# Engineering a nanobody against the molybdopterin synthase sulfur carrier subunit

The target is the molybdopterin synthase sulfur carrier subunit from Gammaproteobacteria.

Target sequence: MARIVFLAAQRRFTGGCHEMHATVRDFRGVVAAVRERFPEFPESELLGCSVAIDGEIVNRPWLEPIGADSELIFVARIGAG

Starting nanobody, numbered sequentially along the chain: QVQLQESGGGLVQPGGSLRLSCAASGSIILVYNPGWYRQTPGNQRELVATIRGSGSIKYADSLKGRFTISRENAENTVYLQMNSLKPEDTAIYYCKYDIIDDDIGAVDYWGQGTQVTVSS

Folding the sequences together gives this model.
Amino acid sequence: MARIVFLAAQRRFTGGCHEMHATVRDFRGVVAAVRERFPEFPESELLGCSVAIDGEIVNRPWLEPIGADSELIFVARIGAG
Amino acid sequence: QVQLQESGGGLVQPGGSLRLSCAASGSIILVYNPGWYRQTPGNQRELVATIRGSGSIKYADSLKGRFTISRENAENTVYLQMNSLKPEDTAIYYCKYDIIDDDIGAVDYWGQGTQVTVSS
Repeated sequence: MARIVFLAAQRRFTGGCHEMHATVRDFRGVVAAVRERFPEFPESELLGCSVAIDGEIVNRPWLEPIGADSELIFVARIGAG
Repeated sequence: QVQLQESGGGLVQPGGSLRLSCAASGSIILVYNPGWYRQTPGNQRELVATIRGSGSIKYADSLKGRFTISRENAENTVYLQMNSLKPEDTAIYYCKYDIIDDDIGAVDYWGQGTQVTVSS
């Protein structure tokens, strides 16, 4: 299962949970799984994040495939820099 | 706070070699895009090489084949092996770490720079 990690900025929407696991094939599946588990997590907040996928930051992850045991870290998007 | 320490610069003859290293210390969740940049007076810093968390490497096109980046994840250290050095490689070389911090999120740090001088 993929491991989905939440940092301090995101944990206000997960009730303090640091991580979850889900079976997913792409980023859209990740967003759906997070929102199913944490219904109060706004979709706009998830889509507004950058994501580290297996150690690489992706600002627009919609086109990224997700491996069966990938690690995803949601990161509050930093402006250009 | 993260601190970067570069070493390995100096004076070398054309055709010579140098090995730069950059060690990171501090509290780090993930280093995801460490790399080397260089700067000559009056110009902006330019990419030399980066190495992704996956191990994928990007070099500036003009340096391909002469420079090799590598990393040692256990010590958060990145290396730049520079071979067949030319006078135009003379510059201040900076390491840069893109990191993920639990509180700040994505943030980058620059080293103080190390001078590389290639002259006859």

All structures and changes in binding described here are computed predictions, not laboratory measurements.

## The three binding loops

Trial 1 combines R52N in CDR2 with I100Y and D102I in CDR3. Arg52 forms a salt bridge with target Glu56, and Ile100 rests against target Leu7, Ile57 and Val75. Asp102 makes a backbone hydrogen bond with target Ala8 and a salt bridge with target Arg11. The combination is predicted to destabilize the complex greatly, and no reliable binding orientation emerges. Losing two charge pairs while crowding a hydrophobic patch may be responsible, but the effects cannot be separated.

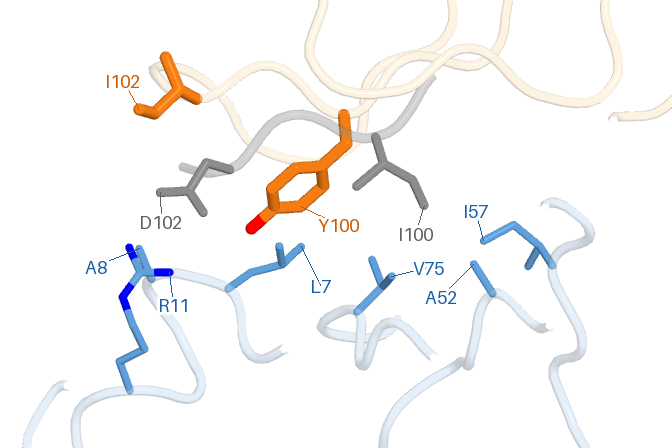
I100Y and D102I, laid onto the earlier pose, with old side chains gray, new ones orange, and target residues including Leu7, Arg11 and Val75 blue. Each close-up shows one of several predicted models, with close polar atoms joined by dashes; a bond that most other predictions lack is treated as absent in the text.

Trial 2 makes G53A in CDR2, where the glycine only grazes target Asp54 and Gly55. Predicted stability is essentially unchanged, so the starting design stays. Alanine brushes target Gly55, suggesting that a methyl group fits but adds little.

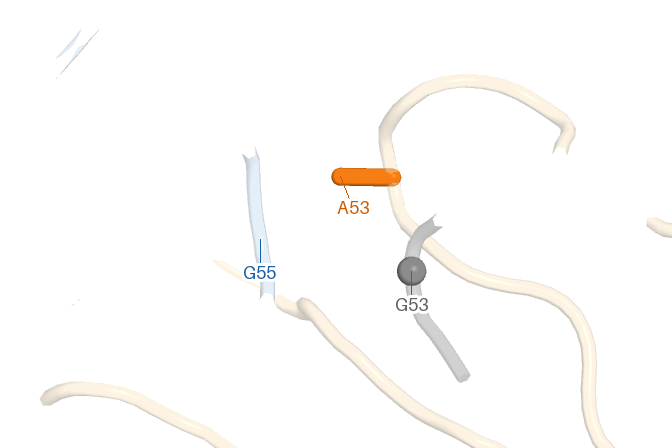
G53A beside target Gly55.

Trial 3 joins Y32V in CDR1 to I100F and D101T. Tyr32 lies against target Ile57, Ile100 covers target Leu7, Ile57 and Val75, and Asp101 just reaches target Leu7. A large destabilization is predicted. The nanobody cannot be placed with confidence, so its new contacts are unknown. Shrinking one side chain and enlarging another may spoil their shared fit around target Ile57.

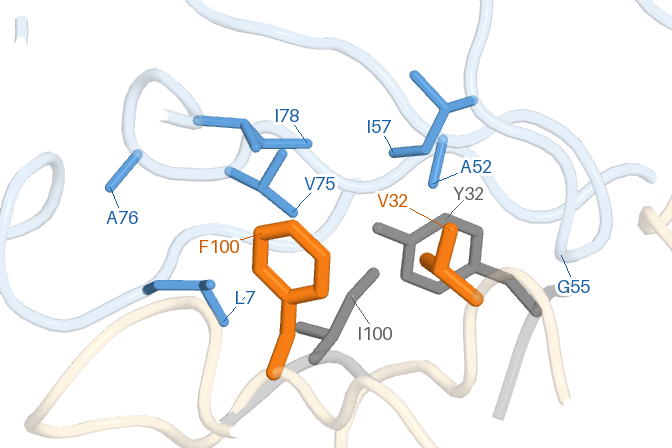
I100F and Y32V near target Leu7, Ile57 and Val75.

Trial 4 introduces A106L in CDR3, where alanine lightly touches target Val75 and Ile78. The modelled complex is about as stable as before, and the mutation is set aside. Leucine does pack against target Ile57 and Val75, so added hydrophobic contact need not improve a design.

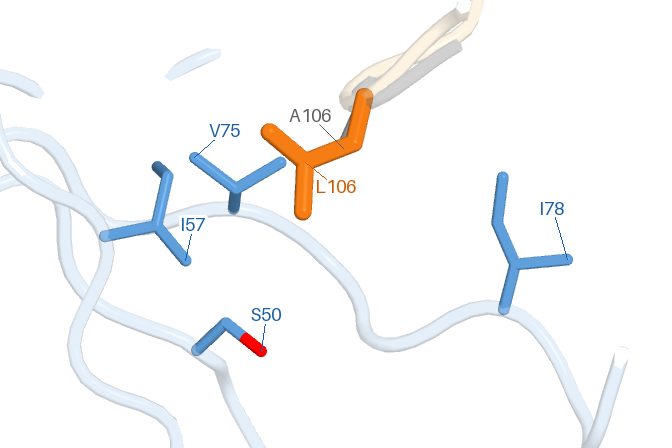
A106L with target Ser50, Ile57, Val75 and Ile78.

## CDR1, CDR2 and the target loop around Gly55

Trial 5 makes N33L in CDR1, replacing an asparagine with no consistent target contact. The mutation is predicted to stabilize the complex and is carried forward. Leucine makes no lasting contact either, so the contacts do not explain the gain. An effect on the loop's own shape is possible.

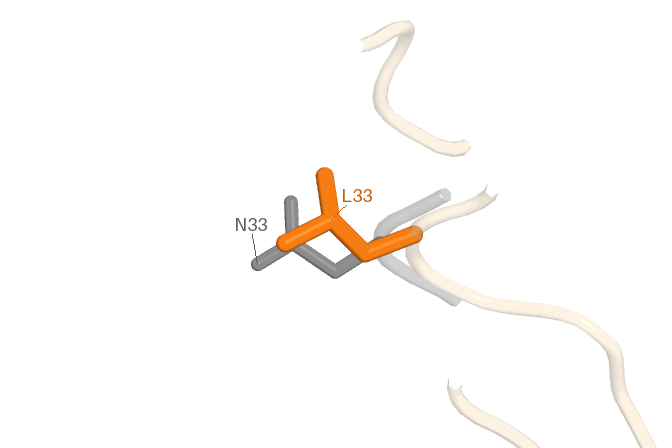
N33L, with no target residue near enough to be drawn.

Trial 6 tests S54R in CDR2, where serine hydrogen bonds to target Glu56. The prediction shows little change in stability, and serine remains. Arginine lies along target Glu56, hydrogen bonds to the backbone of target Ile53 and forms a salt bridge with target Glu64. These interactions may simply compensate for those that serine made.

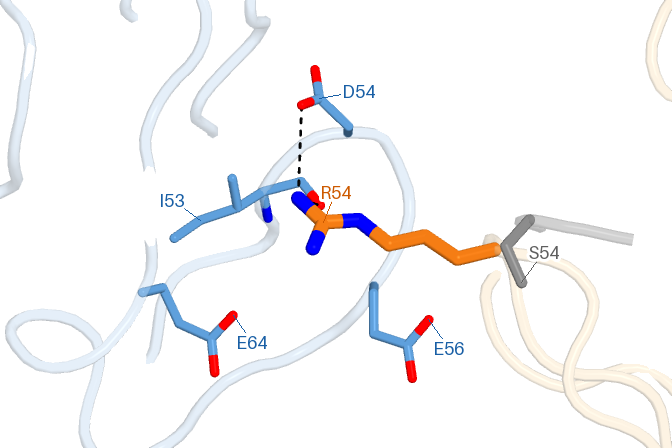
S54R with target Ile53, Asp54, Glu56 and Glu64.

Trial 7 makes P34S at another CDR1 position without persistent target contact. It is predicted to stabilize the complex and joins N33L in the best design so far. Serine gains no steady contact that would account for this. Because proline restricts the backbone, its removal may let neighboring residues settle more favorably.

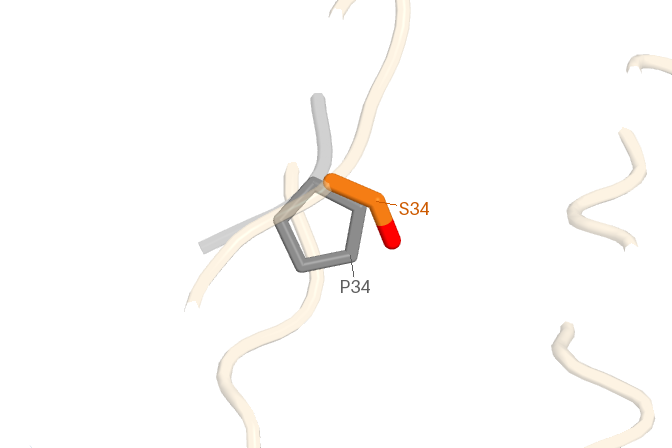
P34S, with no target residue within drawing range.

Trial 8 introduces L30G, removing a CDR1 side chain that sits against target Gly55 and Ile73. The complex is predicted to be strongly destabilized, and leucine is retained. Glycine has no regular contact with the target, although binder Tyr32 now meets target Gly55. Leucine probably supplies hydrophobic burial that this contact cannot replace, and glycine may also loosen the loop.

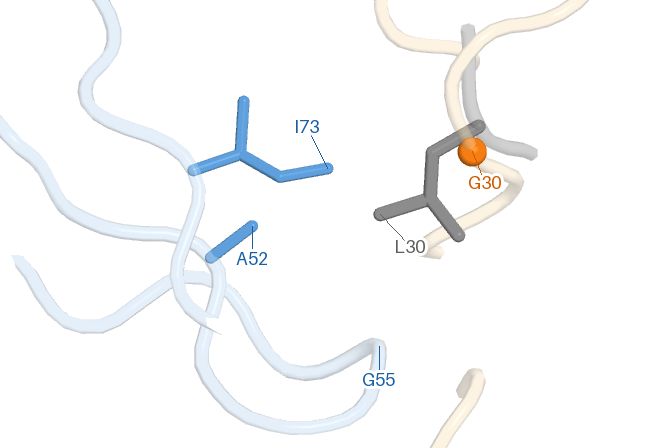
L30G near target Ala52, Gly55 and Ile73.

Trial 9 combines Y32L, G53A and S54R. Tyr32 rests on target Ile57, Gly53 skims target Gly55, and Ser54 touches and hydrogen bonds to target Glu56. Together the mutations are predicted to stabilize the complex, and all three are kept.

Leu32 preserves the contact with target Ile57, and Ala53 settles against target Gly55. Arg54 hydrogen bonds to the backbone of target Ile53 and Asp54, and takes over the salt bridge to target Glu56 from binder Arg52. In CDR3, Asp102 gains a hydrogen bond to the backbone of target Ala8. Since G53A and S54R are each neutral in earlier designs, the gain could come from Y32L or from cooperation among the mutations.

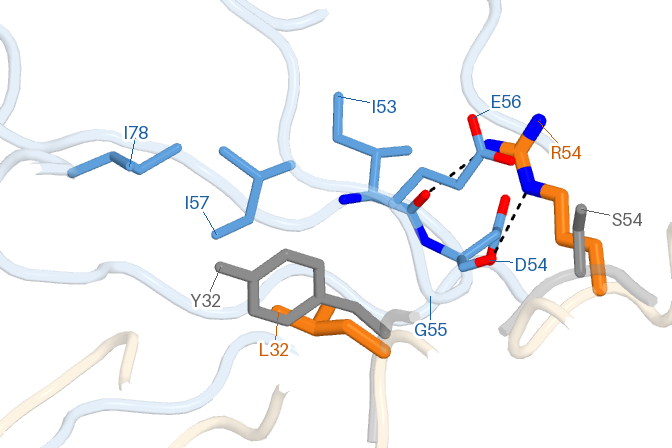
S54R and Y32L along target residues Ile53 to Ile57.

## CDR1, CDR3 and the surface around target Leu7

Trial 10 makes I29M, A53H and D102S. In CDR1, Ile29 contacts target Leu7, while Ala53 meets target Gly55 and Asp102 bonds with target Ala8 and Arg11. This set is predicted to destabilize the complex severely and is discarded. No dependable pose results. Serine cannot preserve the salt bridge, and histidine may crowd the target loop, though neither effect is isolated.

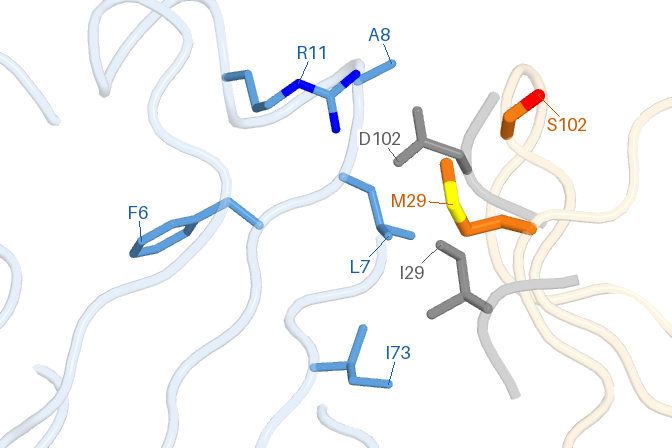
D102S and I29M near target Leu7, Ala8 and Arg11.

Trial 11 brings together I29E, D102V and A106Y. Ile29 leans on target Leu7, Asp102 engages target Ala8 and Arg11, and Ala106 grazes target Ile57, Val75 and Ile78. The predicted destabilization is large, so none is kept. Glu29 leaves target Leu7 for target Arg3, Val5 and His18, but also approaches the like charge of target Glu71. Val102 retains the backbone-to-backbone bond with target Ala8 and loses the salt bridge, while Tyr106 hardly reaches target Val75. The new contacts apparently fail to offset the lost ones.

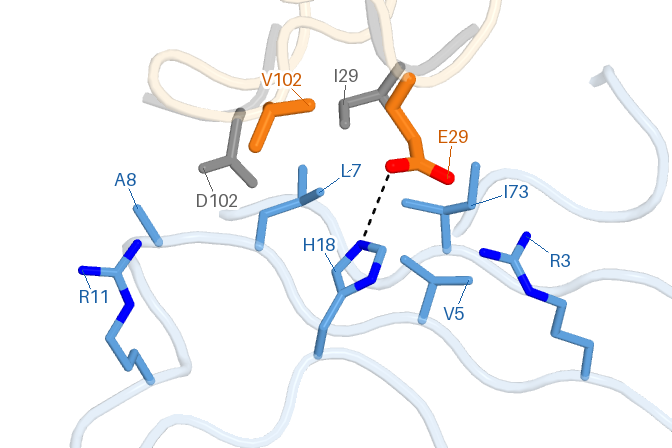
I29E and D102V with target residues including Arg3, Leu7, Arg11 and His18.

Trial 12 tests A106E, at the fringe of target Ile57, Val75 and Ile78. Computed stability stays about level, and alanine remains. Glutamate only brushes target Ile57 and Val75. That both leucine and glutamate are tolerated suggests a partly exposed position.

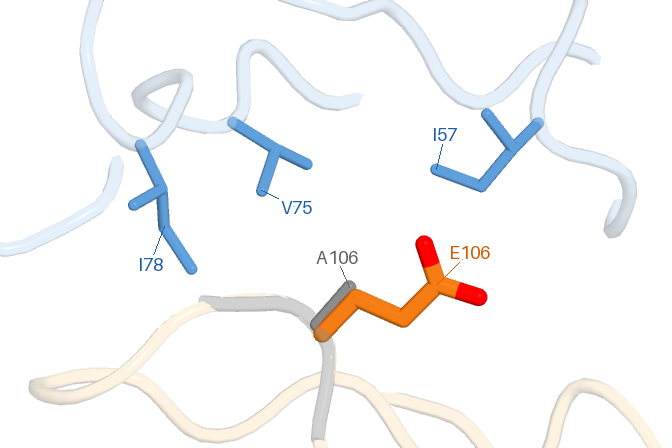
A106E beside target Ile57, Val75 and Ile78.

Trial 13 combines A53W, I100E and D101W. Ala53 sits against target Gly55, Ile100 now covers target Leu7, Ile73 and Val75, and Asp101 lightly touches target Leu7. The mutations are predicted to destabilize the complex greatly and are dropped. The binding orientation becomes uncertain. A charge on the hydrophobic patch is a plausible cause, as is the bulk of two tryptophans.

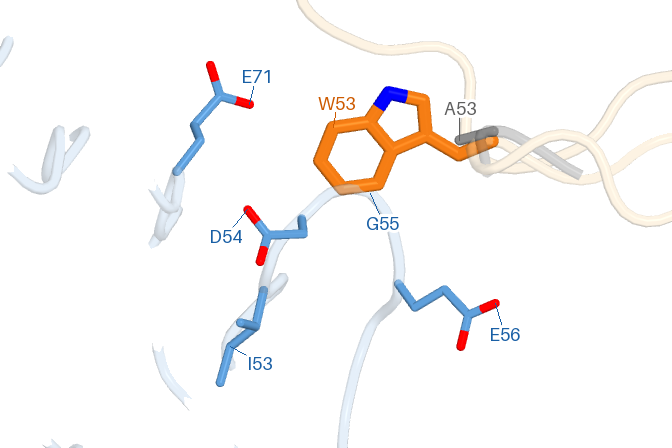
A53W, laid onto the earlier pose, with target Ile53 to Glu56 and Glu71.

Trial 14 makes I29M alone, changing the CDR1 contact with target Leu7. It is predicted to destabilize the complex, though less than the combination in trial 10, and isoleucine stays. Methionine still reaches target Leu7, so no lost contact explains the result. The branched, less flexible isoleucine may fit more snugly.

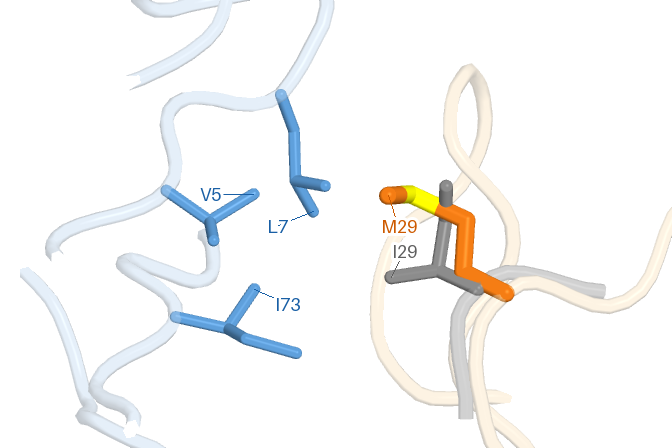
I29M with target Val5, Leu7 and Ile73.

## CDR2 and the target's acidic residues

Trial 15 introduces R54K. Arg54 bonds to the backbone of target Ile53 and Asp54 and pairs with target Glu56. The predicted effect is negligible, and arginine is retained. Lysine lies against target Asp54 without reproducing those bonds, which suggests that arginine's particular network is dispensable.

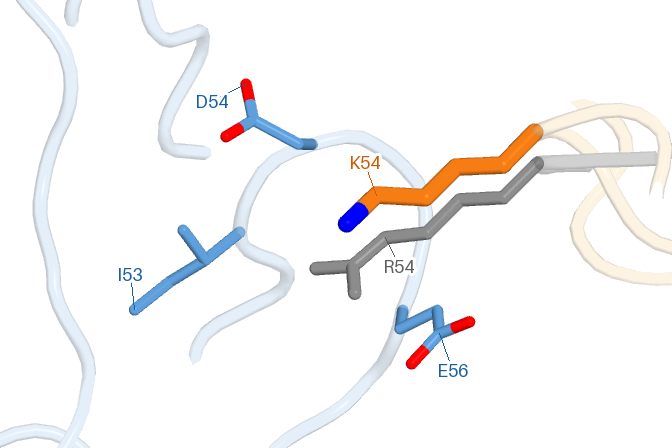
R54K with target Ile53, Asp54 and Glu56.

Trial 16 makes R54D, reversing the charge that faces target Ile53, Asp54 and Glu56. Strong destabilization is predicted, and the mutation is rejected. The new aspartate keeps no steady target contact, and binder Ala53 loses its packing against target Gly55. Since serine, arginine and lysine all serve here, repulsion by the acidic target loop is the likely cause.

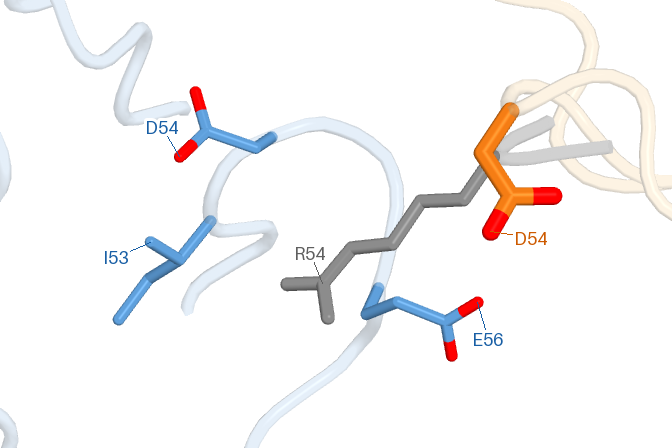
R54D with target Ile53, Asp54 and Glu56.

Trial 17 combines R54D with I100Q and A106Y. Arg54 engages the acidic loop, Ile100 covers target Leu7, Ile73 and Val75, and Ala106 sits at the edge of that patch. The variant is predicted to destabilize the complex substantially and is not kept.

The nanobody shifts, bringing its Ala53 and Asp54 against target Ile57. Binder Leu30 loses target Ile73, and binder Leu32 loses target Ile57. Gln100 retains only target Leu7, while Tyr106 has no consistent partner. Charge reversal is costly by itself, so the share of the other mutations is unclear.

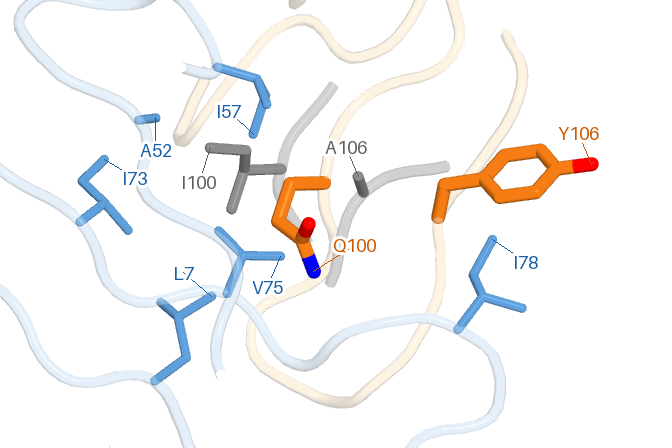
I100Q and A106Y near target Leu7, Ile57, Ile73 and Val75.

## Contacts around target Leu7, Ala8 and Arg11

Trial 18 makes I29G, R52I and D103I. Ile29 rests against target Leu7, whereas Arg52 now only skims target Glu56 and Asp103 in CDR3 just reaches target Ala8. A large predicted destabilization leaves the best design so far in place. Gly29 loses its contact, and both isoleucines remain marginal. Binder Leu32 and Arg54 gain contacts, but Ala53 no longer packs against target Gly55. Given the sensitivity of position 29 in trial 14, I29G is a reasonable but unproven suspect.

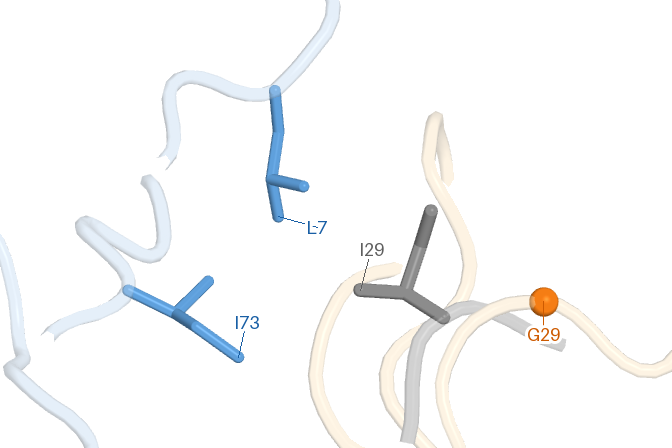
I29G beside target Leu7 and Ile73.

Trial 19 combines L32I, D101S and D102E. Leu32 contacts target Ile57, Asp101 grazes target Leu7, and Asp102 bonds with target Ala8 and Arg11. The complex is predicted to be greatly destabilized, and the mutations are left out. Most contacts survive, and binder Arg52 regains its salt bridge to target Glu56, but Glu102 lacks the backbone-to-backbone bond with target Ala8. The longer side chain may displace CDR3, although the contacts hardly explain so large a loss.

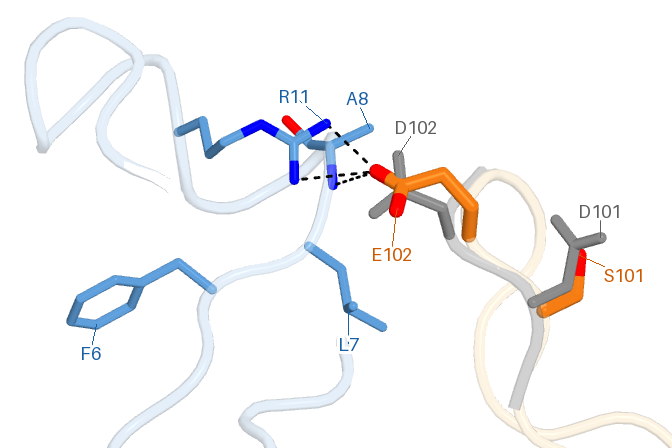
D102E and D101S with target Phe6, Leu7, Ala8 and Arg11.

## The interface as a whole

The best design overall comes from trial 9 and carries Y32L, N33L, P34S, G53A and S54R. Its interface is modelled with confidence, and its complex is predicted to be far more stable than the starting one.

Final sequence: QVQLQESGGGLVQPGGSLRLSCAASGSIILVLLSGWYRQTPGNQRELVATIRARGSIKYADSLKGRFTISRENAENTVYLQMNSLKPEDTAIYYCKYDIIDDDIGAVDYWGQGTQVTVSS

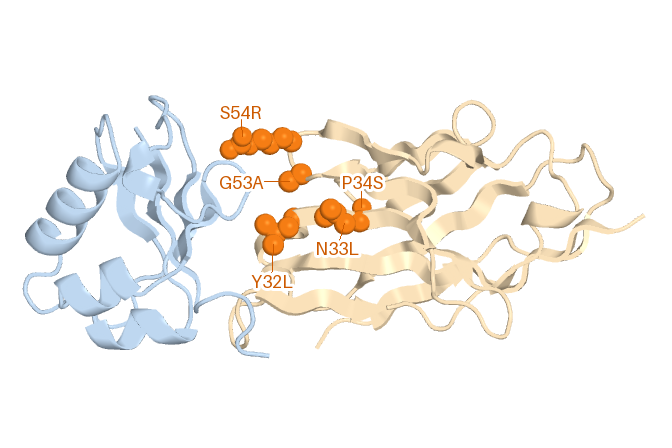
The final complex, with the target pale blue, the binder pale orange and side chains that differ from the start as orange spheres.

The predictions favor aliphatic side chains over the target's hydrophobic surface: binder Ile29 on target Leu7, Leu30 on target Gly55 and Ile73, Leu32 on target Ile57, and Ile100 on target Leu7, Ile73 and Val75. They also favor keeping binder Asp102 paired with target Ala8 and Arg11. Single mutations support positions 29 and 30, whereas the evidence for 32, 100 and 102 comes only from combinations.

Facing the target's acidic loop, the favored binder has a small residue at 53 and a positive or small polar one at 54. Leu33 and Ser34 in CDR1 improve predicted stability without steady target contact, and binder position 106 accepts alanine, leucine or glutamate.

The clearest things to avoid in the binder, according to the predictions, are a negative charge at 54, loss of the side chain at 30 and methionine at 29. Less directly, they disfavor bulky residues at 53, polar or aromatic residues at 100, and replacing Asp102, even with glutamate.